# Changing a nanobody against anti-sigma F factor antagonist, trial by trial

The starting design is a 123-residue nanobody that sits across the helices and an adjoining loop of anti-sigma F factor antagonist, a sporulation regulator from Bacilli.

Target sequence: MHFQLEMVTRETVVIRLFGELDHHAVEQIRAKISAAIFQGTVTTIIWNLEGLSFMDSSGVGLVLGRMRELEAVAGRTILLNPSPTMRKVFQFSGLGPWMMDATEEQAIDRVRGIVNG

Starting design: QLQLQESGPGLVKPSETLSLTCTVSGGSITDDAYFWGWIRQPPGKGLEWIGHIYYLGNTYYNPSLENRVTISVDTSKNQFSLKLSSVTAADTAVYYCARILINARELVSVDVRGQGTLVTVSS

The predicted pose of the binder on its target:
Amino acid sequence: MHFQLEMVTRETVVIRLFGELDHHAVEQIRAKISAAIFQGTVTTIIWNLEGLSFMDSSGVGLVLGRMRELEAVAGRTILLNPSPTMRKVFQFSGLGPWMMDATEEQAIDRVRGIVNG
Amino acid sequence: QLQLQESGPGLVKPSETLSLTCTVSGGSITDDAYFWGWIRQPPGKGLEWIGHIYYLGNTYYNPSLENRVTISVDTSKNQFSLKLSSVTAADTAVYYCARILINARELVSVDVRGQGTLVTVSS
């Protein structure tokens, strides 16, 4: 399990996941992801899932928990480029509306374009 | 030990709403590793998954039932519930509540299941 965190703006973080996100991996990375979110005024998380091969309920909980944290600031969550298998996991987790097939640049641009409303 | 107990009326009239509650004991409905769901078994048929909910409110329903189903949580009572509207005789079944695991390998699996409660839809 490998992940990357990139602040693409002051308010938007991209989280890139690679490999398997199980209970062990979730425990190792939860604190790092939460710390990065709380260090700024993060309102948008883009989860880049192109490299993610496996996720269990603990990994789903990691995503849902961060969505709850963003709710207090009317934040956004994007589940970017899930594999066919991960798409089913997210559909069965009630996360269907947050999935997007696009490049990271396109996802970032859509977040910036919506802010004008 | 985690235990799940179904409760609600055993008899429902056609066109009315079936309403069941599942009480969770020996564990917390707010455990972020789990979903909470409803399954049924009509007489002489296999198990049919109805839907499930995460304690924060995210739901997924069986597409064949989704326009009639509402699953809700009450975290203060450690309970979750099922409402199935506009019932017919086809909705007669044993209803089970369950703790659900979701993962990439099995997608949806039942971790713990209640004993079940028979609900009969009859005039």

Every structure and outcome here reflects a computational prediction, and none is a measurement. Residues are numbered sequentially along each chain, without an antibody numbering scheme.

The binder's CDR3 loop runs along target residues F54 to S57, held by backbone hydrogen bonds, and also covers K88, V89 and F92. CDR2 leans on the target's L64, R68, Q91 and F92. In CDR1, binder F35 rests on target V60 and S93, while binder D32 forms a salt bridge with target R30.

Each trial changes the best design so far, called the reference, and is compared with it.

## Trial 1: A33D/L101G

Binder A33 in CDR1 has a backbone hydrogen bond to target S57, which L101 in CDR3 only grazes. The pair is predicted to be neutral, and the reference stays.

D33 lacks that bond and just brushes target S57 and S58, while G101 remains marginal. The leucine side chain probably contributes little.

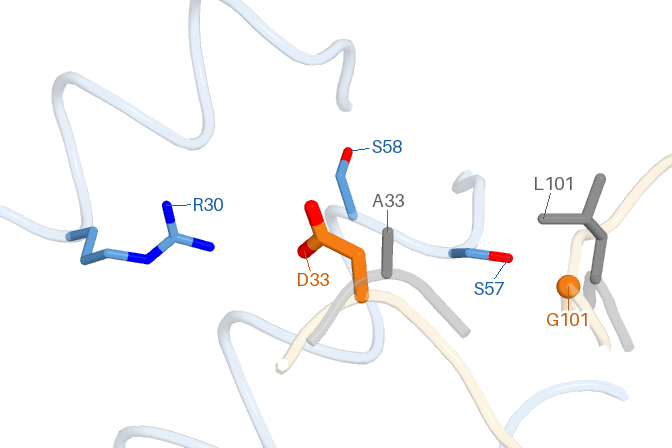
A33D/L101G near target R30, S57 and S58, with old side chains in gray, new ones in orange and target residues in blue. Here and below, any dashes link polar atoms that lie close in one sampled model; some don't hold up in repeat predictions, and the text doesn't count them.

## Trial 2: L56F/N58F

In the binder's CDR2, L56 lies against target L64 and R68, and N58 against L64. With phenylalanine at both positions, the modelled interface improves, and this design becomes the reference.

F56 rests on target R68, and F58 reaches a hydrophobic patch formed by L64, M67, L95 and W98. Binder F35 gains target L64, and binder I102 gains V89, although I102's hydrogen bonds to S57 and the salt bridge to target R30 disappear. Covering the patch with a ring is a plausible source of the gain, but the trial does not separate the changes.

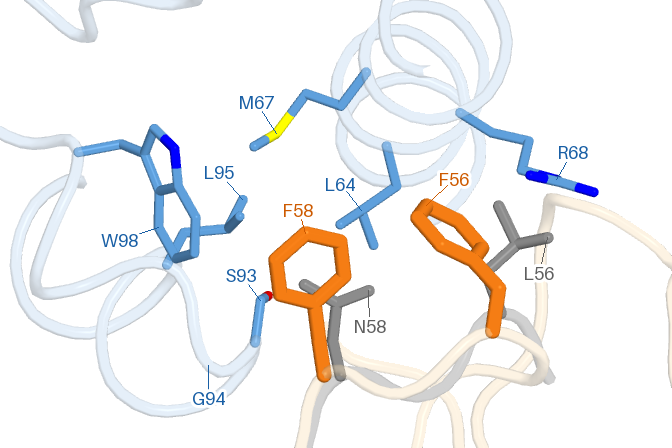
L56F/N58F with target L64, M67, R68, L95 and W98.

## Trial 3: D32P/F35L

Binder D32 now only skims target G61, G65 and R66, whereas F35 presses on V60, L64 and S93. The variant scores far below the reference and is dropped.

P32 stays peripheral, and L35 loses the ring's packing, barely reaching target S57. Renewed backbone bonds from binder A33 and I102 to S57 do not compensate. Leucine may be too small for this site, though proline could also strain the loop.

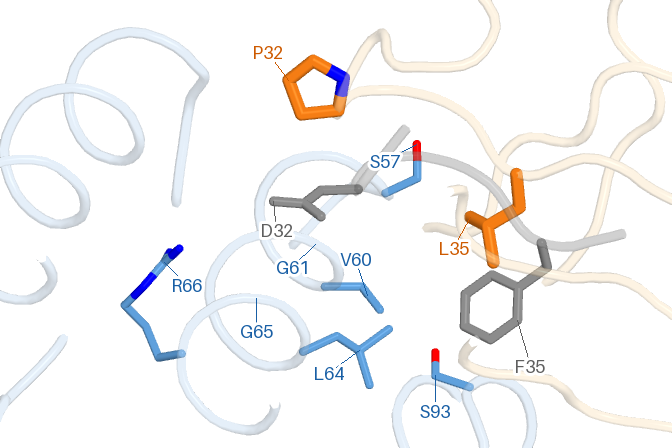
D32P/F35L with target S57, V60, G61, L64 and S93.

## Trial 4: F35L/F58T

Binder F35 covers target V60, L64 and S93, and binder F58 covers L64, M67, L95 and W98. The predicted effect of replacing both is strongly negative, so both stay.

The prediction settles on no reliable binding arrangement, leaving no new contacts to interpret. Presumably too much hydrophobic packing has been removed at once.

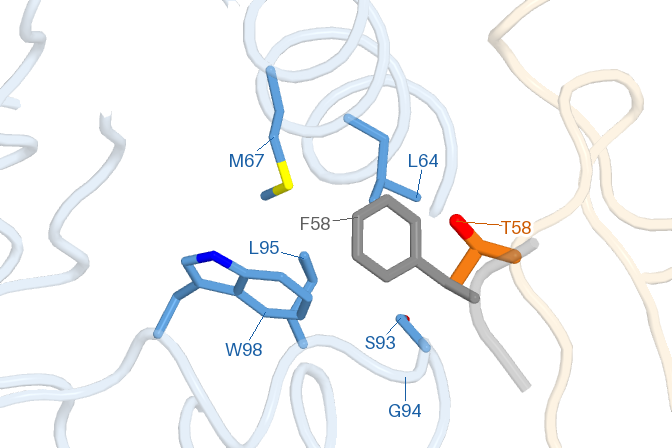
F58T with target L64, M67, L95 and W98.

## Trial 5: Y54F/F58G

Binder Y54 in CDR2 touches target L64, part of the patch under binder F58. With these changes, the modelled interface deteriorates sharply.

The phenylalanine at 54 still meets L64, but G58 makes no lasting contact. Packing on target Q91 and V89 is also reduced, although binder I102 regains a bond to S57. The missing ring at 58 is the likelier cause, since glycine has no side chain to cover the patch.

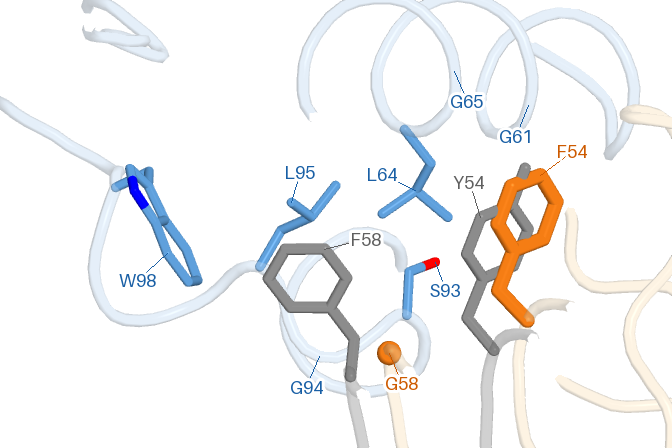
Y54F/F58G with target G61, L64, L95 and W98.

## Trial 6: T59V

Binder T59 in CDR2 makes only glancing contact with target G94. Valine scores about level with the reference and is not kept.

V59 is just as peripheral, and binder D32 settles against target G61. Swapping a hydroxyl for a methyl probably matters little at a position so loosely engaged.

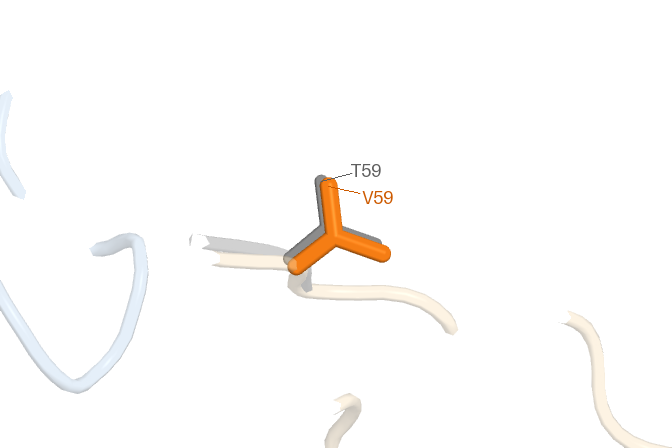
T59V, with no target residue near enough to be drawn.

## Trial 7: A33D/N103D

Binder A33 brushes target S57, and N103 in CDR3 lies against target D56. Aspartate at both positions is predicted to be neutral, leaving the reference unchanged.

D33 makes a backbone hydrogen bond to target S57 and contacts S58, while D103 stays against D56. A gain at 33 might offset the cost of neighboring negative charges, or neither may matter much.

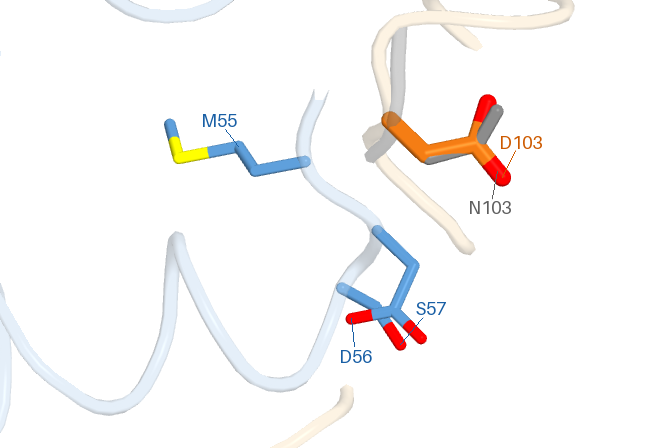
N103D with target M55, D56 and S57.

## Trial 8: F56E

The ring of binder F56 lies on target R68. With glutamate in its place, the design is predicted to bind worse.

E56 keeps contact with R68 and forms a salt bridge to it, but also comes close to the negatively charged target E71. An exposed ion pair may not repay the loss of a broad nonpolar surface, especially with a like charge nearby.

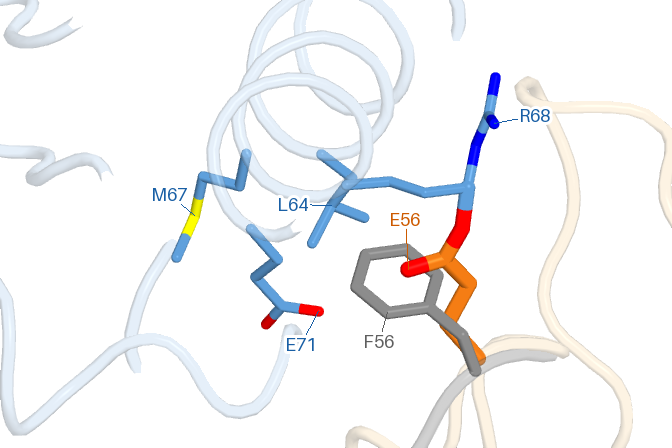
F56E with target L64, M67, R68 and E71.

## Trial 9: D32S/F56D

Binder D32 sits loosely by target G61, G65 and R66, and binder F56 rests on R68. This pair scores below the reference.

S32 grazes target H23, S57 and S58. The new aspartate touches target R68 and makes a backbone hydrogen bond to it. Elsewhere, the binder gains contacts at target S57 and G61 but loses some at L64, M67 and Q91. A small charged group again seems a poor substitute for the ring, though D32S may contribute.

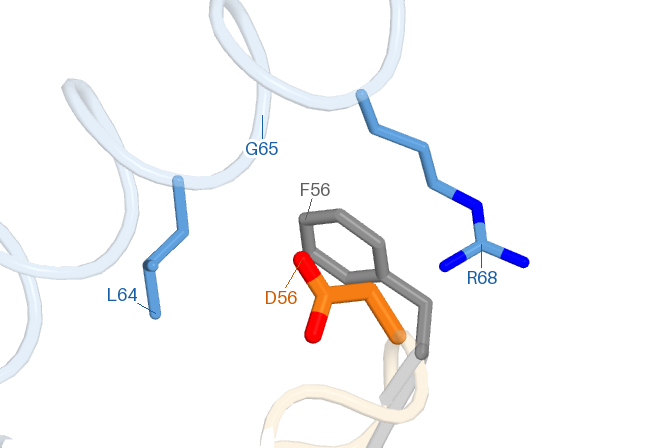
F56D with target L64, G65 and R68, the old binder overlaid on the new pose.

## Trial 10: Y54F

Binder Y54, which leans on target L64, now loses its hydroxyl with no accompanying change. The predicted effect is neutral, and tyrosine stays.

Phenylalanine keeps the L64 contact, so the hydroxyl appears dispensable. This also points to F58G as the main cost in trial 5.

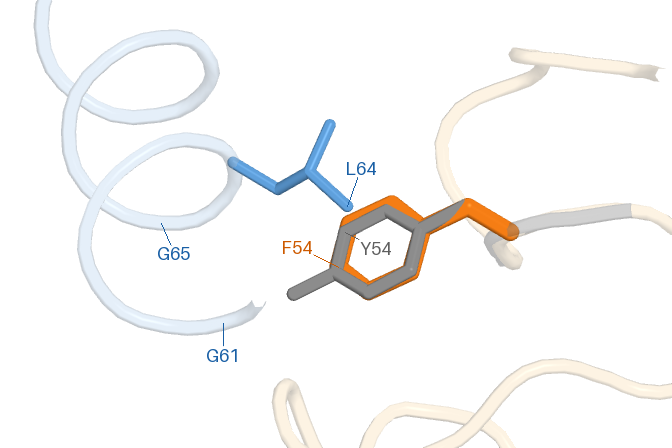
Y54F with target G61, L64 and G65.

## Trial 11: Y54K

The same binder tyrosine, against target L64, becomes lysine. This change is predicted to be deleterious.

K54 still touches L64, so the contacts alone do not explain the result. Since tyrosine and phenylalanine fare alike, a rigid ring probably suits this nonpolar surface better than a flexible, charged chain.

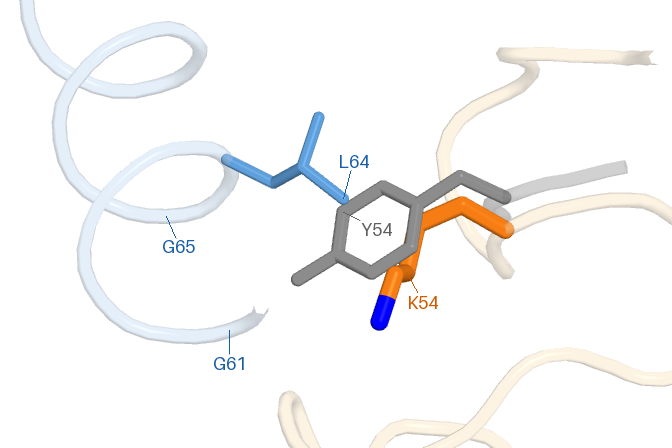
Y54K with target G61, L64 and G65.

## Trial 12: A33D/I100V

Binder A33 lightly touches target S57, while I100 in CDR3 has no consistent target contact. The variant scores above the reference, and both changes are carried forward.

D33 settles against target S58, V100 remains out of contact, and binder Y60 loses target Q91. These shifts offer no clear explanation. A33D appeared earlier in neutral pairs, so valine may help indirectly by adjusting CDR3, or the earlier partners may have masked a benefit of aspartate.

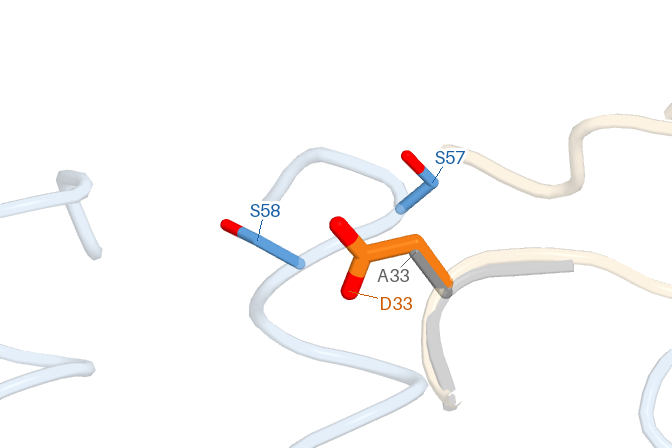
A33D with target S57 and S58.

## Trial 13: F56Q/Y60I

In the new reference, binder F56 contacts target R68 and E71, and Y60 in CDR2 sits on target F92. The modelled interface deteriorates when both are replaced.

Q56 keeps only R68, I60 still meets F92, and binder F58 loses target L95. The aromatic neighbors may help seat F58, but the cost cannot be assigned to either change alone.

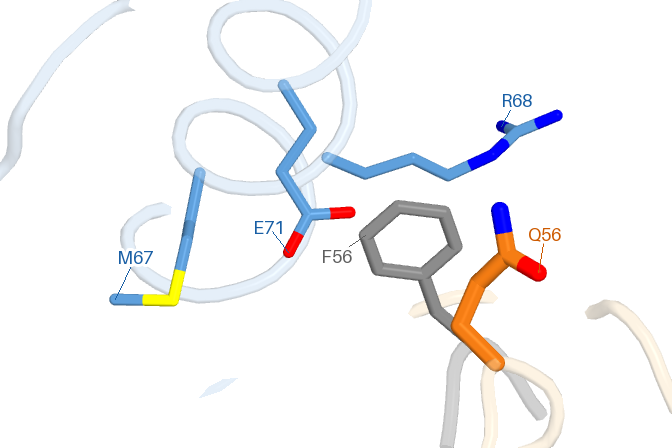
F56Q with target M67, R68 and E71.

## Trial 14: D32L/F35L

Binder D32 hardly engages target G61, G65 and R66, while F35 is seated on V60, L64 and S93. The double leucine variant is predicted to bind much worse.

Both leucines merely skim the target, and added contacts from binder Y54 and I102 do not rescue the design. F35L has now accompanied a large drop with three different partners. Although none of these trials isolates it, the pattern suggests that position 35 needs its ring.

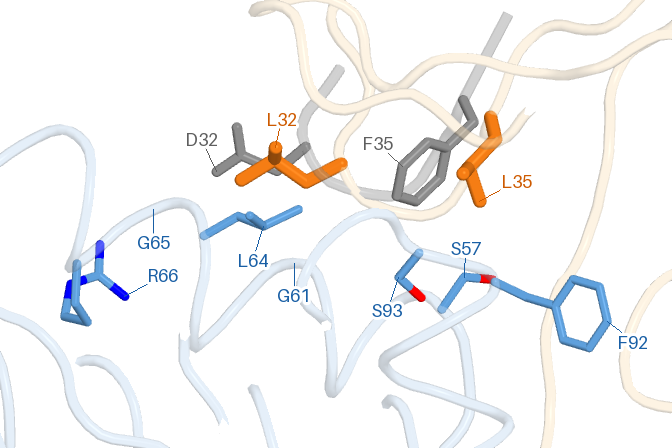
D32L/F35L with target S57, G61, L64, F92 and S93.

## Trial 15: L101Y

Binder L101 in CDR3 scarcely reaches target S57. Tyrosine is predicted to be beneficial, and the variant becomes the reference.

Y101 lies against target D56 and hydrogen bonds to it. Binder D33 now hydrogen bonds to target H23 and S58 and makes a backbone bond to S57, while some packing on S58, L64 and F92 is lost. Tyrosine likely supplies the reach and hydrogen bond donor that leucine and glycine lack, and may help organize this polar region.

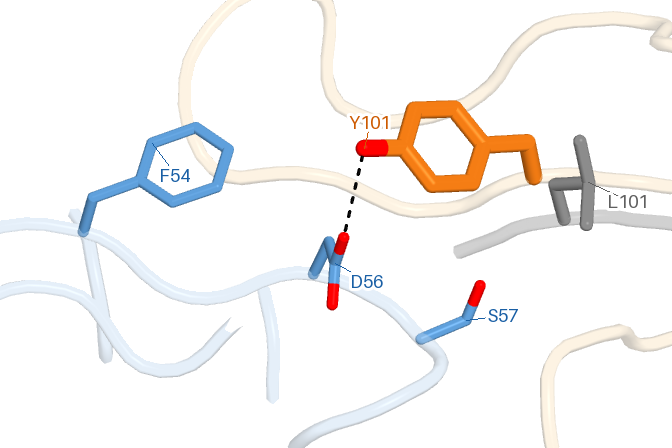
L101Y with target F54, D56 and S57.

## Trial 16: F35Y/A104V

Binder F35 now contacts target S57, V60 and S93. A104 in CDR3 touches target F54 and pairs its backbone with that of M55. The modelled interface holds about steady, and neither change is kept.

Y35 retains V60 and S93 and hydrogen bonds to the S93 backbone. V104 preserves alanine's contacts and adds packing on target M55 and V89. Both sites seem to tolerate a little more bulk, but extra contacts do not guarantee a better prediction.

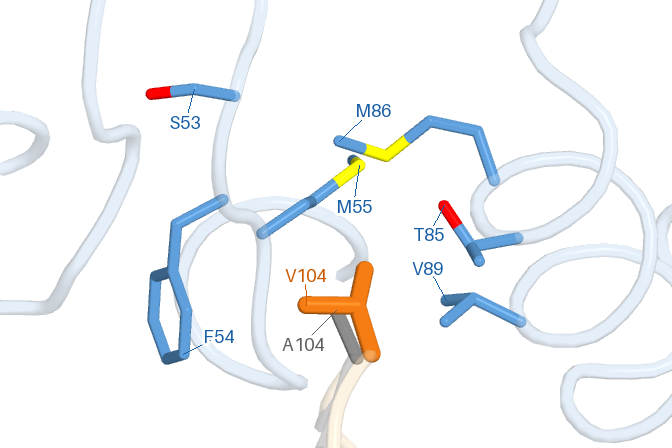
A104V with target F54, M55 and V89.

## Trial 17: F56E

Glutamate is tried again, in a reference where binder F56 lies on both target L64 and R68. The predicted effect is strongly negative.

E56 touches only R68, with no salt bridge, and binder Y55 loses its hydrogen bond to that arginine. The penalty may exceed that of trial 8 because the ring now supports more of the local interface.

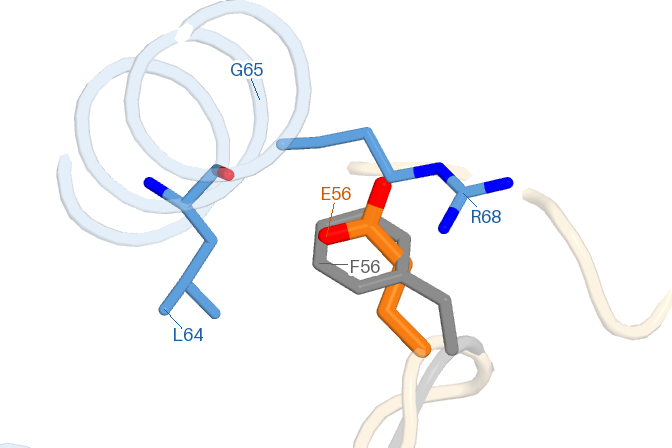
F56E with target L64, G65 and R68.

## Trial 18: F56Y/N103M

Binder F56 rests on target L64 and R68, and binder N103 on target F54 and D56. The pair scores far below the reference.

Y56 keeps its partners and adds target G65, and M103 keeps asparagine's contacts, but the bond from binder Y55 to target R68 disappears. That only partly explains so large a drop. The added hydroxyl may disturb the arrangement around R68, or methionine may fit poorly beside target D56.

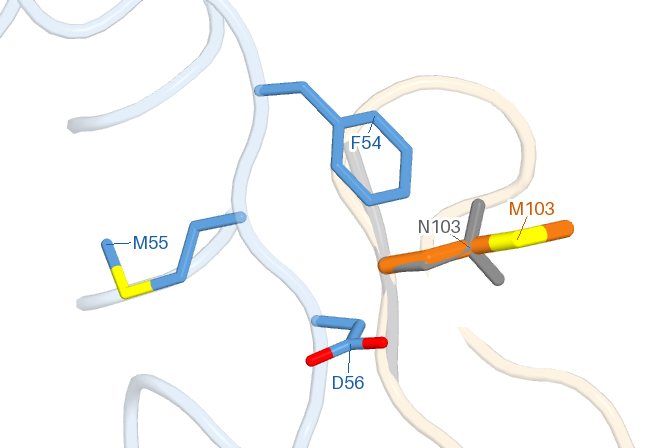
N103M with target F54, M55 and D56.

## Trial 19: F58Y/R105A

Binder F58 occupies the hydrophobic patch, while R105 in CDR3 forms a salt bridge with target E20 and lies against target F54. Together the changes are predicted to be deleterious, and the reference stands.

Y58 covers the same patch, but A105 loses the salt bridge and nearly all contact with F54. Losing arginine is the more visible explanation, though a hydroxyl in a nonpolar site could also carry a cost.

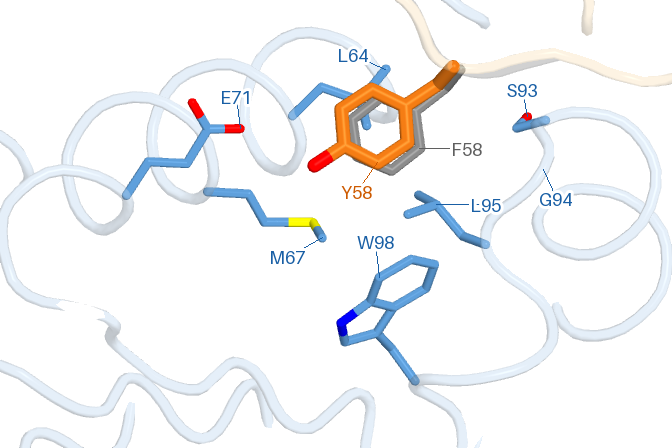
F58Y with target L64, M67, L95 and W98.

## The final design: A33D/L56F/N58F/I100V/L101Y

The best design comes from trial 15 and includes the changes from trials 2 and 12. It scores far above the start, and its interface is predicted with confidence.

Final sequence: QLQLQESGPGLVKPSETLSLTCTVSGGSITDDDYFWGWIRQPPGKGLEWIGHIYYFGFTYYNPSLENRVTISVDTSKNQFSLKLSSVTAADTAVYYCARVYINARELVSVDVRGQGTLVTVSS

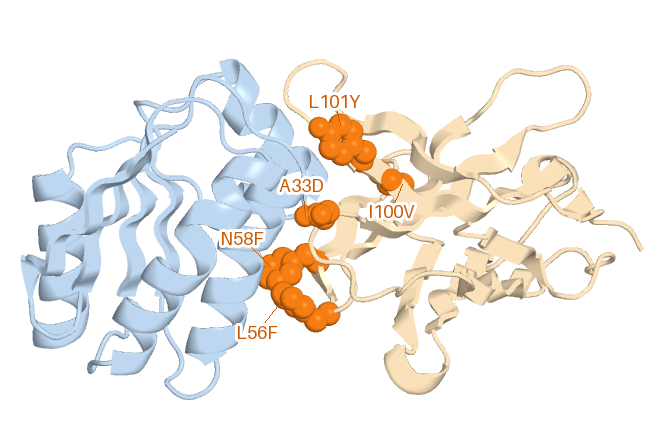
The final complex, with the target in pale blue, the binder in pale orange and side chains that differ from the start as orange spheres.

## What this target wants from a binder

The predictions favor aromatic rings over the target's helices. Binder F58 covers target L64, M67, L95 and W98, and binder F56 lies on L64 and R68. Phenylalanine or tyrosine appears to serve at binder position 35, over target V60 and S93, and at 54, over L64. Binder H52, Y60, L107 and V108 surround target F92, though these trials say little about alternatives there.

Around the target's loops, the predictions favor well-placed polar groups: binder Y101 for target D56, binder D33 for H23 and S58, and probably binder R105 for E20. Binder I102 and A104 add backbone pairing with target S57 and M55.

The models disfavor acidic residues at binder position 56, even beside the target's arginine, and lysine at 54. Every variant that shrinks the ring at 35 or 58 scores far below its reference. F56Q/Y60I, F56Y/N103M and F58Y/R105A are also disfavored as pairs, so even adding a hydroxyl to the rings at 56 and 58 deserves its own test.